The binder covered a mostly helical surface of an archaeal PIN domain-containing protein, where hydrophobic side chains lay among charged ones and exposed backbone groups.

Target sequence: MIRCVLDTSVIVKSLFIPSKSLSEEVYKREMETHKKCVFIVKKIEEDDVEIFIPKVCVVETAAVVRRLANKALSVKISNGILDSYEVIDEMLIFDSAWEIAVKTGCSGFDSYFIALAKIKKAALFTDDGGSHHHAKKTGVDSILIRNTEFADIEKFILE

Starting minibinder, 64 residues: HEKEESKFKVAAIIFRSLQILGNDPDNPKAPDGIRRLEDLMDRLQAGENTNDVKAQVDRVMAGA

A model of the two together, with the target as the first chain:
Amino acid sequence: MIRCVLDTSVIVKSLFIPSKSLSEEVYKREMETHKKCVFIVKKIEEDDVEIFIPKVCVVETAAVVRRLANKALSVKISNGILDSYEVIDEMLIFDSAWEIAVKTGCSGFDSYFIALAKIKKAALFTDDGGSHHHAKKTGVDSILIRNTEFADIEKFILE
Amino acid sequence: HEKEESKFKVAAIIFRSLQILGNDPDNPKAPDGIRRLEDLMDRLQAGENTNDVKAQVDRVMAGA
């Protein structure tokens, strides 16, 4: 049984299709990342993967969808997350998140994702290089989507 | 027996489908497709079976 924590970047990048207004090079790179994030979201809901997220993930996702789409979709997407994933109360994470913030200087929100991954002995999936860097310093198994080949993501999830 | 799709997964499919149709301004079926997808999102929110909603999303996209 694989245990995973999804960073907000993975969820958000699974939702938004890259704009064709991007340069050809950037579009191809962002589209590949999008497809990887869609695959991750699709596959981790199968029986062989346990998924955890902190409550702040719902808040961050709602904010991004509100800014880049609209209020109605922000509500509906965030409700879907609440109904579908094991959302962990920050009170259960707080002490570990505080310790990680002191040790690494990562952002307050990043510290909750990293701490949750540590508590659950889960891999952290992220497309944020800063979050990935800090997670590795704490000993968390962190997967940076932009730097991981599709086949390696598939192998990790299906093992 | 087939596993029931999560509400988030189906909501995400609808969300991406809305973007596909919204980015296709010359498609004469896009406005109706968007309206049907918005209705399906509301029905999903109201608790309609996720597999049934997903099947209807697939039909909308196949017709567009």

All structures and binding outcomes here came from computation, and none was measured. The binder's first helix and the loop before it made most of the contacts, while its second helix rested against target K76. Each mutant carried swaps in the binder and was compared with the reference, the best design up to that point.

The first mutant combined H1N, at a loop position with no lasting target contact, and Q45F, where the second-helix glutamine lay against target K76. The pair was predicted to be neutral and was set aside. The new ring also reached target N79 and G80, but broader contact brought no net gain.

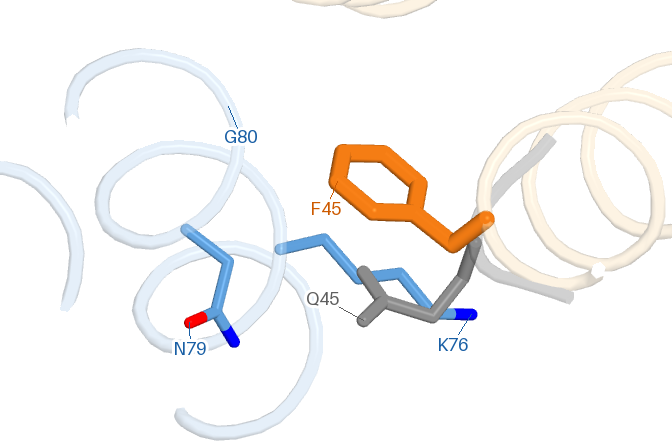
Q45F beside target K76, N79 and G80, with the old side chain gray, the new one orange and target residues blue. Here and below, any dashes link polar atoms that lie close in one sampled model; the discussion ignores those that don't recur across predictions.

F8P and A12L both altered the first helix. Binder F8 had nestled among target I11, L15, V41, G80, I81 and Y85, with a backbone hydrogen bond to S84, while A12 only grazed target L15 and I77. The mutant scored far below the reference and could not be placed reliably. Proline may have disturbed the helix and emptied a pocket, or leucine may have crowded the interface.

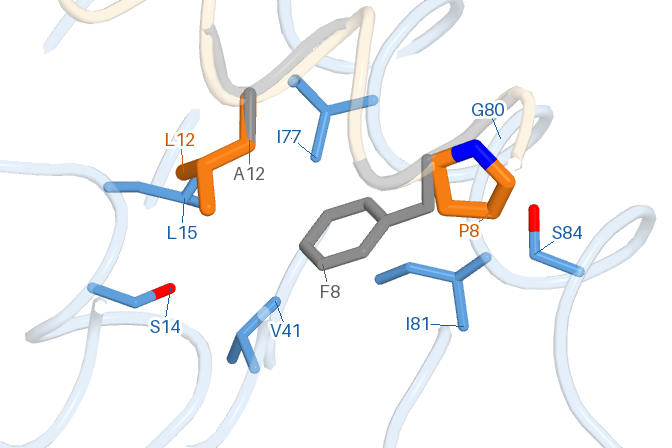
F8P and A12L overlaid on the reference pose, near target L15, V41, I77 and I81.

F8H changed the same ring, and F15M replaced another, which lay against target L15, F16, V65, A69, L73 and I77. The model made binding far less likely and found no dependable arrangement. Polar histidine and flexible methionine plausibly matched these hydrophobic patches less well, though their effects could not be separated.

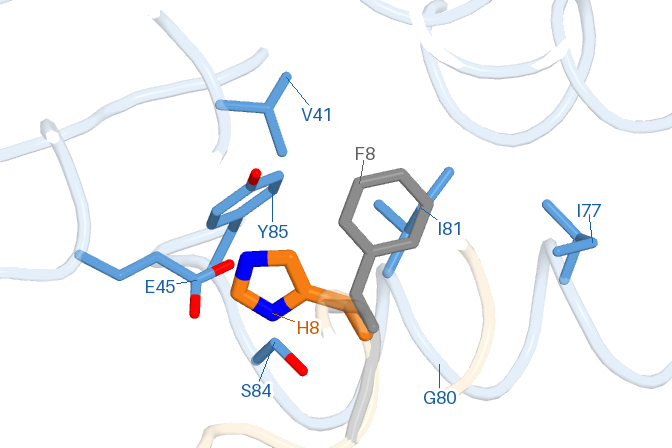
F8H overlaid on the reference pose, near target V41, I81 and Y85.

S6L replaced a loop serine hydrogen-bonded to target E45, and Q45E put an acid where glutamine had touched target K76. The modelled interface deteriorated sharply. The binder's new glutamate gained a salt bridge to target K76 and a hydrogen bond to N79, but its leucine merely leaned on target E45. Losing the serine hydroxyl may have outweighed those gains.

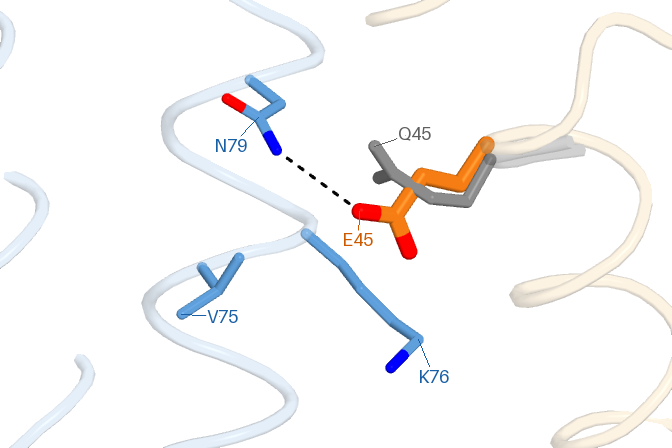
Q45E with target V75, K76 and N79.

Next came R16I and I20V in the first helix. The arginine had hydrogen-bonded to the backbone of target S14 and lain along L15 and V38, and the isoleucine had touched target I17. This was a much poorer predicted binder, with no trustworthy placement. Isoleucine could not supply the arginine's hydrogen bond, and valine shortened a hydrophobic contact, so either might have contributed.

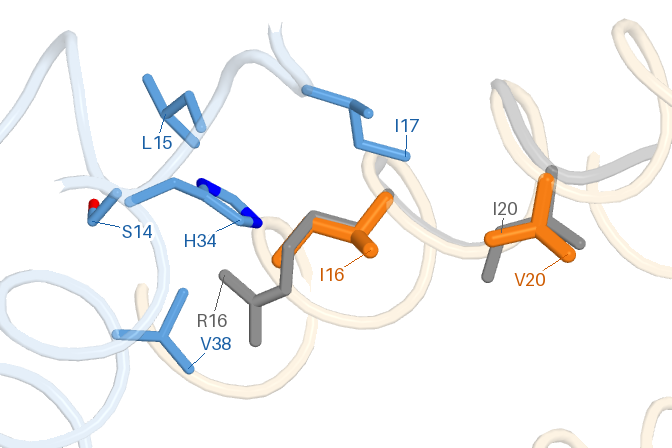
R16I and I20V near target S14, I17 and V38.

F8L and F15W resized the rings that sat against target I81 and L73, respectively. Together they were predicted to be strongly deleterious, and the binder's position became uncertain. Hydrophobic character alone was apparently insufficient, perhaps because leucine underfilled one site or tryptophan overfilled the other.

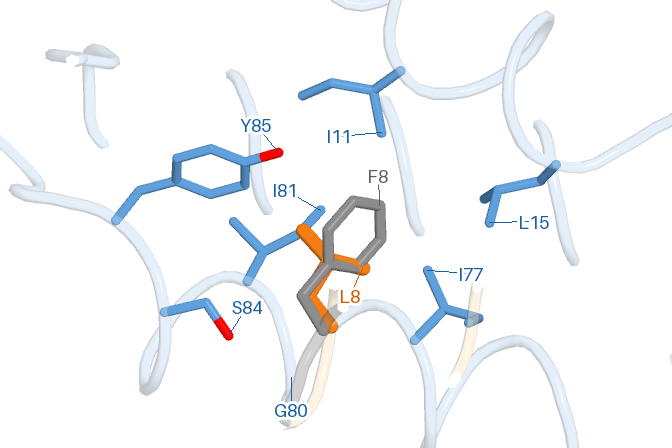
F8L among target I11, L15, I81 and Y85.

S6K removed the hydroxyl bonded to target E45, and R16H the arginine bonded to target S14. The result fell far below the reference in score. Lysine lay against target E45 and S84 without forming a salt bridge, while histidine touched target I17 and hydrogen-bonded to H34. The new contacts seemed poor substitutes for the original hydrogen bonds.

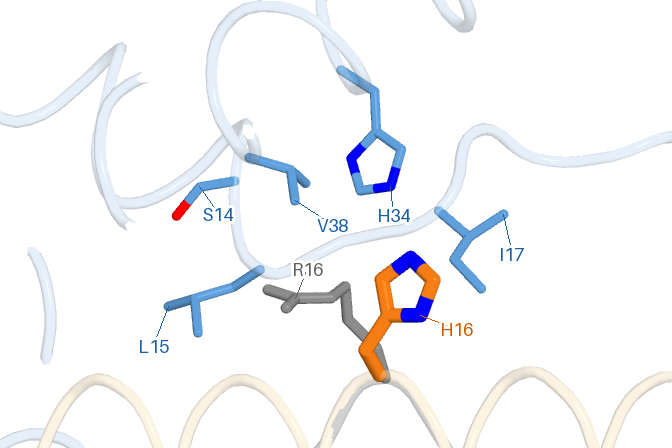
R16H near target S14, I17 and H34.

K9P replaced a first-helix lysine lying against target K42 and E45, and R16Q again changed the partner of target S14. By the model, binding was about equally likely, so the reference stayed. Proline touched target K42 and I44, and may have been tolerated because it sat near the start of the helix. Glutamine touched target H34 and kept the bond to the S14 backbone, suggesting that this bond mattered more than a positive charge.

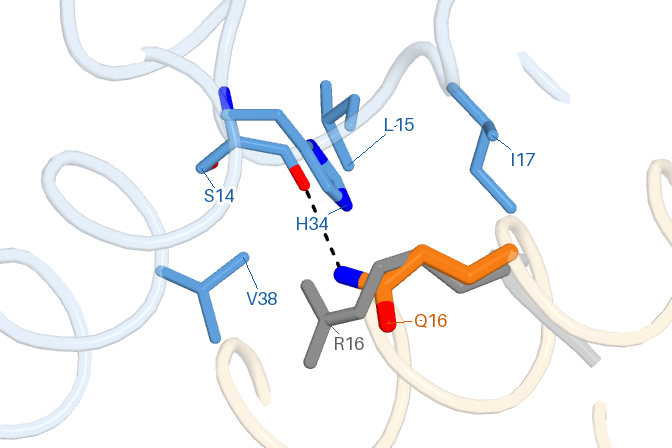
R16Q near target S14, H34 and V38.

F8I changed the ring beside target I81 and Y85, while Q19R replaced a first-helix glutamine that touched target I17 and hydrogen-bonded to the backbone of L15 and I17. Predicted binding fell steeply, and no reliable complex emerged. Branched isoleucine may have fitted the pocket badly, or the longer arginine may have overshot those backbone groups.

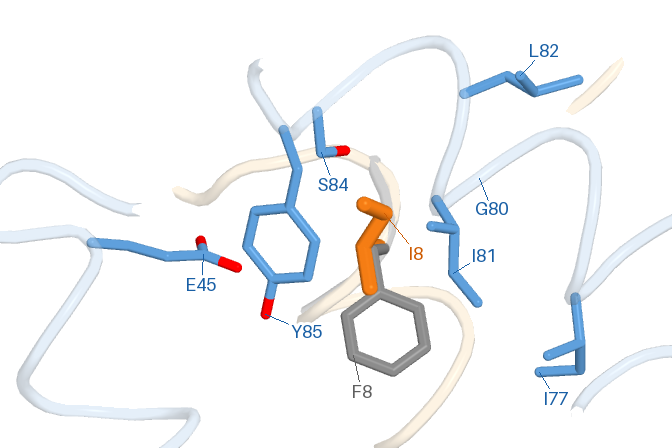
F8I overlaid on the reference pose, near target G80, I81 and Y85.

F8G and F15L took the rings out of the patches around target I81 and L73. This mutant scored far lower, without a credible placement. Glycine left nothing to fill its pocket and tends to loosen helices, making it the likelier cause, although the pairing could not establish that.

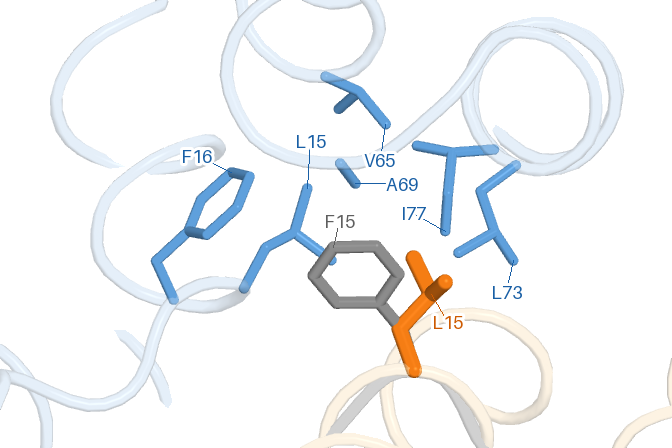
F15L overlaid on the reference pose, near target L15, F16, L73 and I77.

K7L and K9Y replaced neighboring first-helix lysines. Binder K7 had touched target G80, formed a salt bridge with D83 and bonded through its backbone to S84, and K9 had lain against target K42 and E45. The modelled interface improved, and this mutant became the reference. Leucine gave up the salt bridge but kept the backbone bond, covering target N79, G80 and D83. Tyrosine stayed against target K42 and E45, and binder Q45 gained a hydrogen bond to target N79. Covering the nonpolar stems of charged residues may have helped, but neither swap could be credited alone.

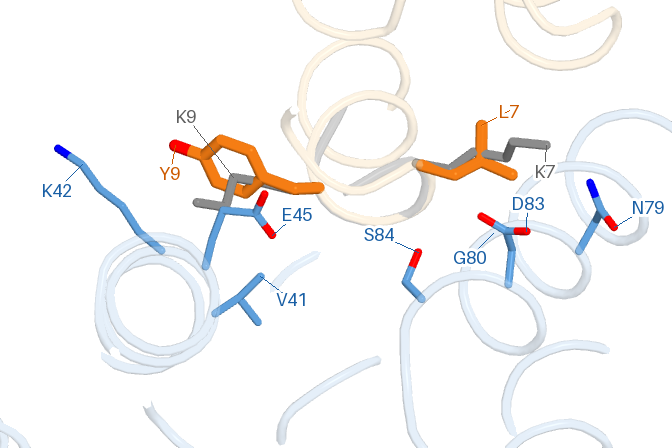
K7L and K9Y with target K42, E45, N79, G80 and D83.

On that background, E5L replaced a loop glutamate close to the like-charged target E45. It came with Q45F, where glutamine now touched target K76 and hydrogen-bonded to its backbone and to N79. The pair was predicted to be beneficial and was carried into a new reference. Leucine rested on target E45, phenylalanine covered target K76 and G80, and binder K3 gained a salt bridge to target D47. Since Q45F had appeared in a neutral pair, relief of charge repulsion was an attractive explanation, though the background had also changed.

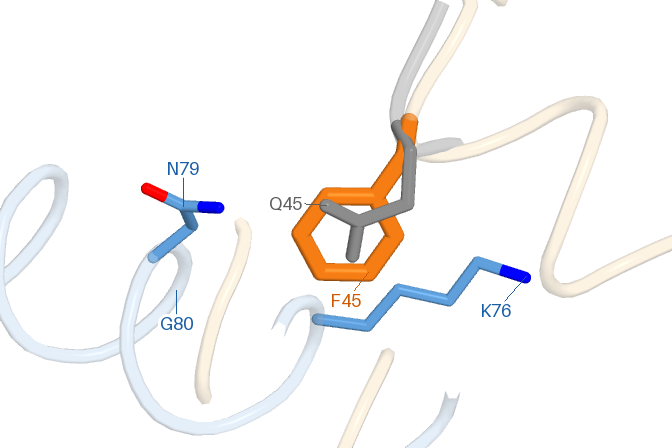
Q45F beside target K76, N79 and G80.

S6F and R16K revisited the side chains hydrogen-bonded to target E45 and S14. The mutant was far less likely to bind, by the model. Phenylalanine touched target E45, S84 and Y85 but kept only a backbone bond to E45, and lysine bonded to target H34 instead of S14. Retaining the positive charge did not rescue the pair, again suggesting that particular hydrogen bonds counted.

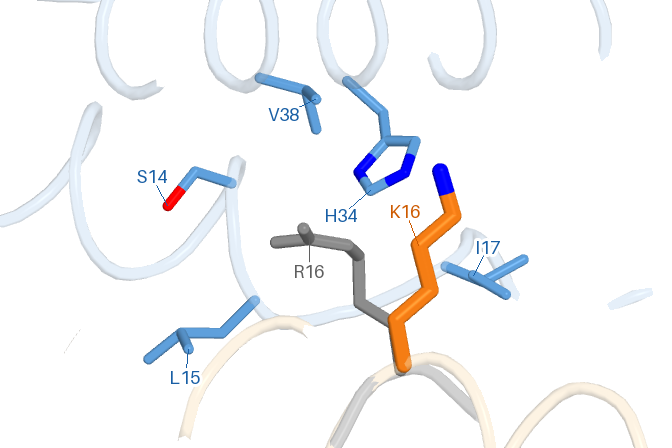
R16K near target S14, I17 and H34.

F8W enlarged the ring now touching target L15, G80, I81 and Y85, and Q19L removed the amide bonded to the target's L15 and I17 backbone. The modelled interface deteriorated greatly. Tryptophan reached further, to target I11, V41 and I77, and hydrogen-bonded to Y85, while leucine touched only target F16. Binder K3 lost its salt bridge and L7 its backbone bond, so the bulkier ring may have displaced its neighbors, on top of the loss of the glutamine's bonds.

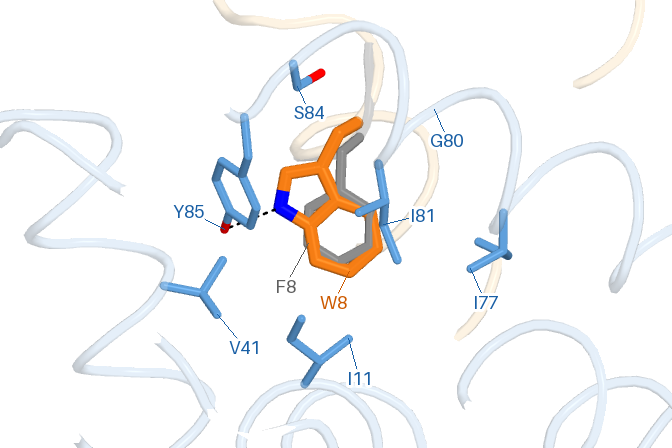
F8W among target I11, V41, I77, I81 and Y85.

S6M replaced the serine bonded to target E45, and F8L shrank the ring against target L15 and I81. They made a poorer predicted binder. Methionine spread over target I44, E45, S84 and Y85 without the side-chain hydrogen bond, and leucine no longer reached target L15. Binder F15 also lost touch with target V65 and I77, hinting that the helix sat less snugly.

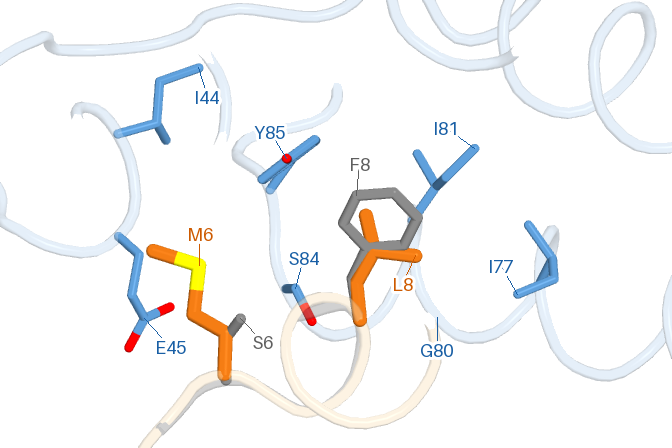
F8L and S6M near target I44, E45, I81 and Y85.

K3H replaced the loop lysine that formed a salt bridge with target D47 and bonded to the E45 backbone, while F8H changed the ring beside target I81. The score dropped far below the reference, with no convincing binding arrangement. Shorter and mostly uncharged, histidine probably served poorly in the salt bridge, in the hydrophobic pocket, or in both.

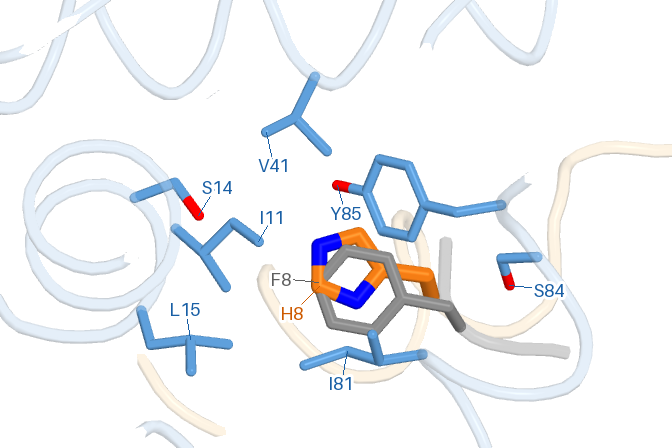
F8H near target L15, V41, I81 and Y85.

F15L altered the ring spanning the patch from target L15 to L73, alongside D58E at a third-helix position without stable target contact. The predicted effect was neutral, and neither swap was kept. Leucine held on to target L15, F16 and I77 but lost V65, A69 and L73, and the glutamate stayed clear of the target. This site apparently accepted a smaller hydrophobic group, which pointed to position 8 in the earlier F8G pairing.

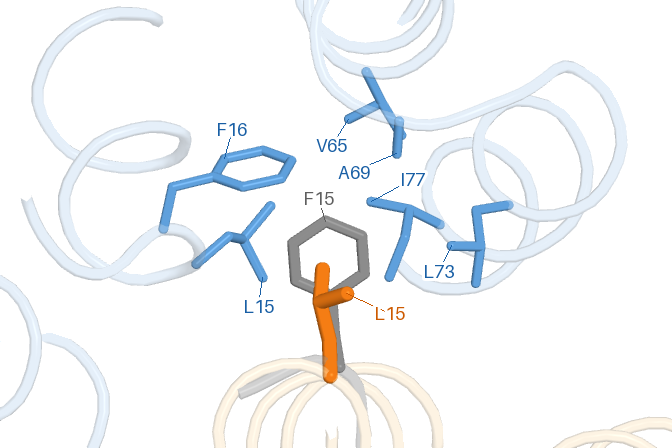
F15L among target L15, F16, V65, A69, L73 and I77.

F8Q and F15I again replaced the rings against target I81 and L73. The combination was predicted to be severely deleterious, and its placement was unreliable. A polar amide in a hydrophobic pocket was a plausible cause, though isoleucine, branched close to the backbone, might also have fitted poorly.

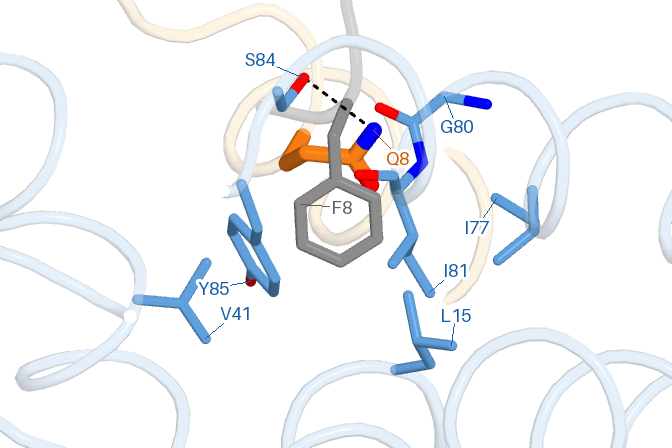
F8Q overlaid on the reference pose, near target L15, I81 and Y85.

Y9F removed the hydroxyl from the ring touching target V41, K42 and E45, and F45M replaced the ring on target K76 and G80. The mutant scored level with the reference, which was retained. Phenylalanine still covered target K42 and E45, and methionine still touched K76, suggesting that neither the hydroxyl at position 9 nor a ring at position 45 was essential.

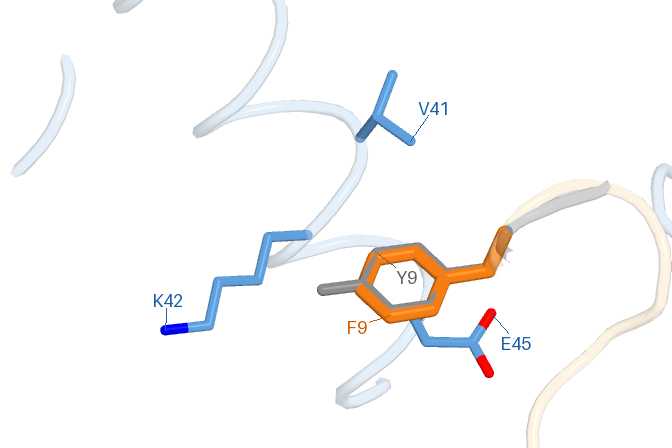
Y9F beside target V41, K42 and E45.

The best design overall carried E5L, K7L, K9Y and Q45F. It scored far above the starting binder, and its interface was modelled with confidence.

Final sequence: HEKELSLFYVAAIIFRSLQILGNDPDNPKAPDGIRRLEDLMDRLFAGENTNDVKAQVDRVMAGA

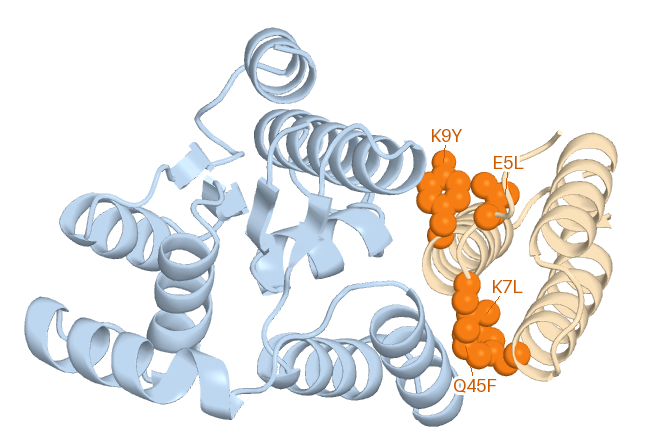
The final complex, with the target pale blue, the binder pale orange and side chains changed from the start as orange spheres.

The predictions favored a hydrophobic core at binder positions 8 and 15. Phenylalanine was preferred at position 8, against target L15, G80, I81 and Y85: every mutant that replaced it scored lower, although each carried a second swap. Position 15, facing target L15, F16 and I77, accepted phenylalanine or leucine.

Around this core, the predictions favored well-placed polar groups: binder S6 bonding to target E45, arginine or glutamine at position 16 bonding to the target's S14 backbone, and Q19 bonding to the backbone of target L15 and I17. Binder K3 and D42 supplied salt bridges to target D47 and K76, though neither was tested in isolation.

At the rim, the favored design had leucines at binder positions 5 and 7, an aromatic ring at 9 and a hydrophobic side chain at 45, largely covering the stems of charged target residues. The predictions argued against an acid beside target E45, against reshaping the side chain at position 8, and against trading the hydrogen bonds of positions 6, 16 and 19 for extra bulk.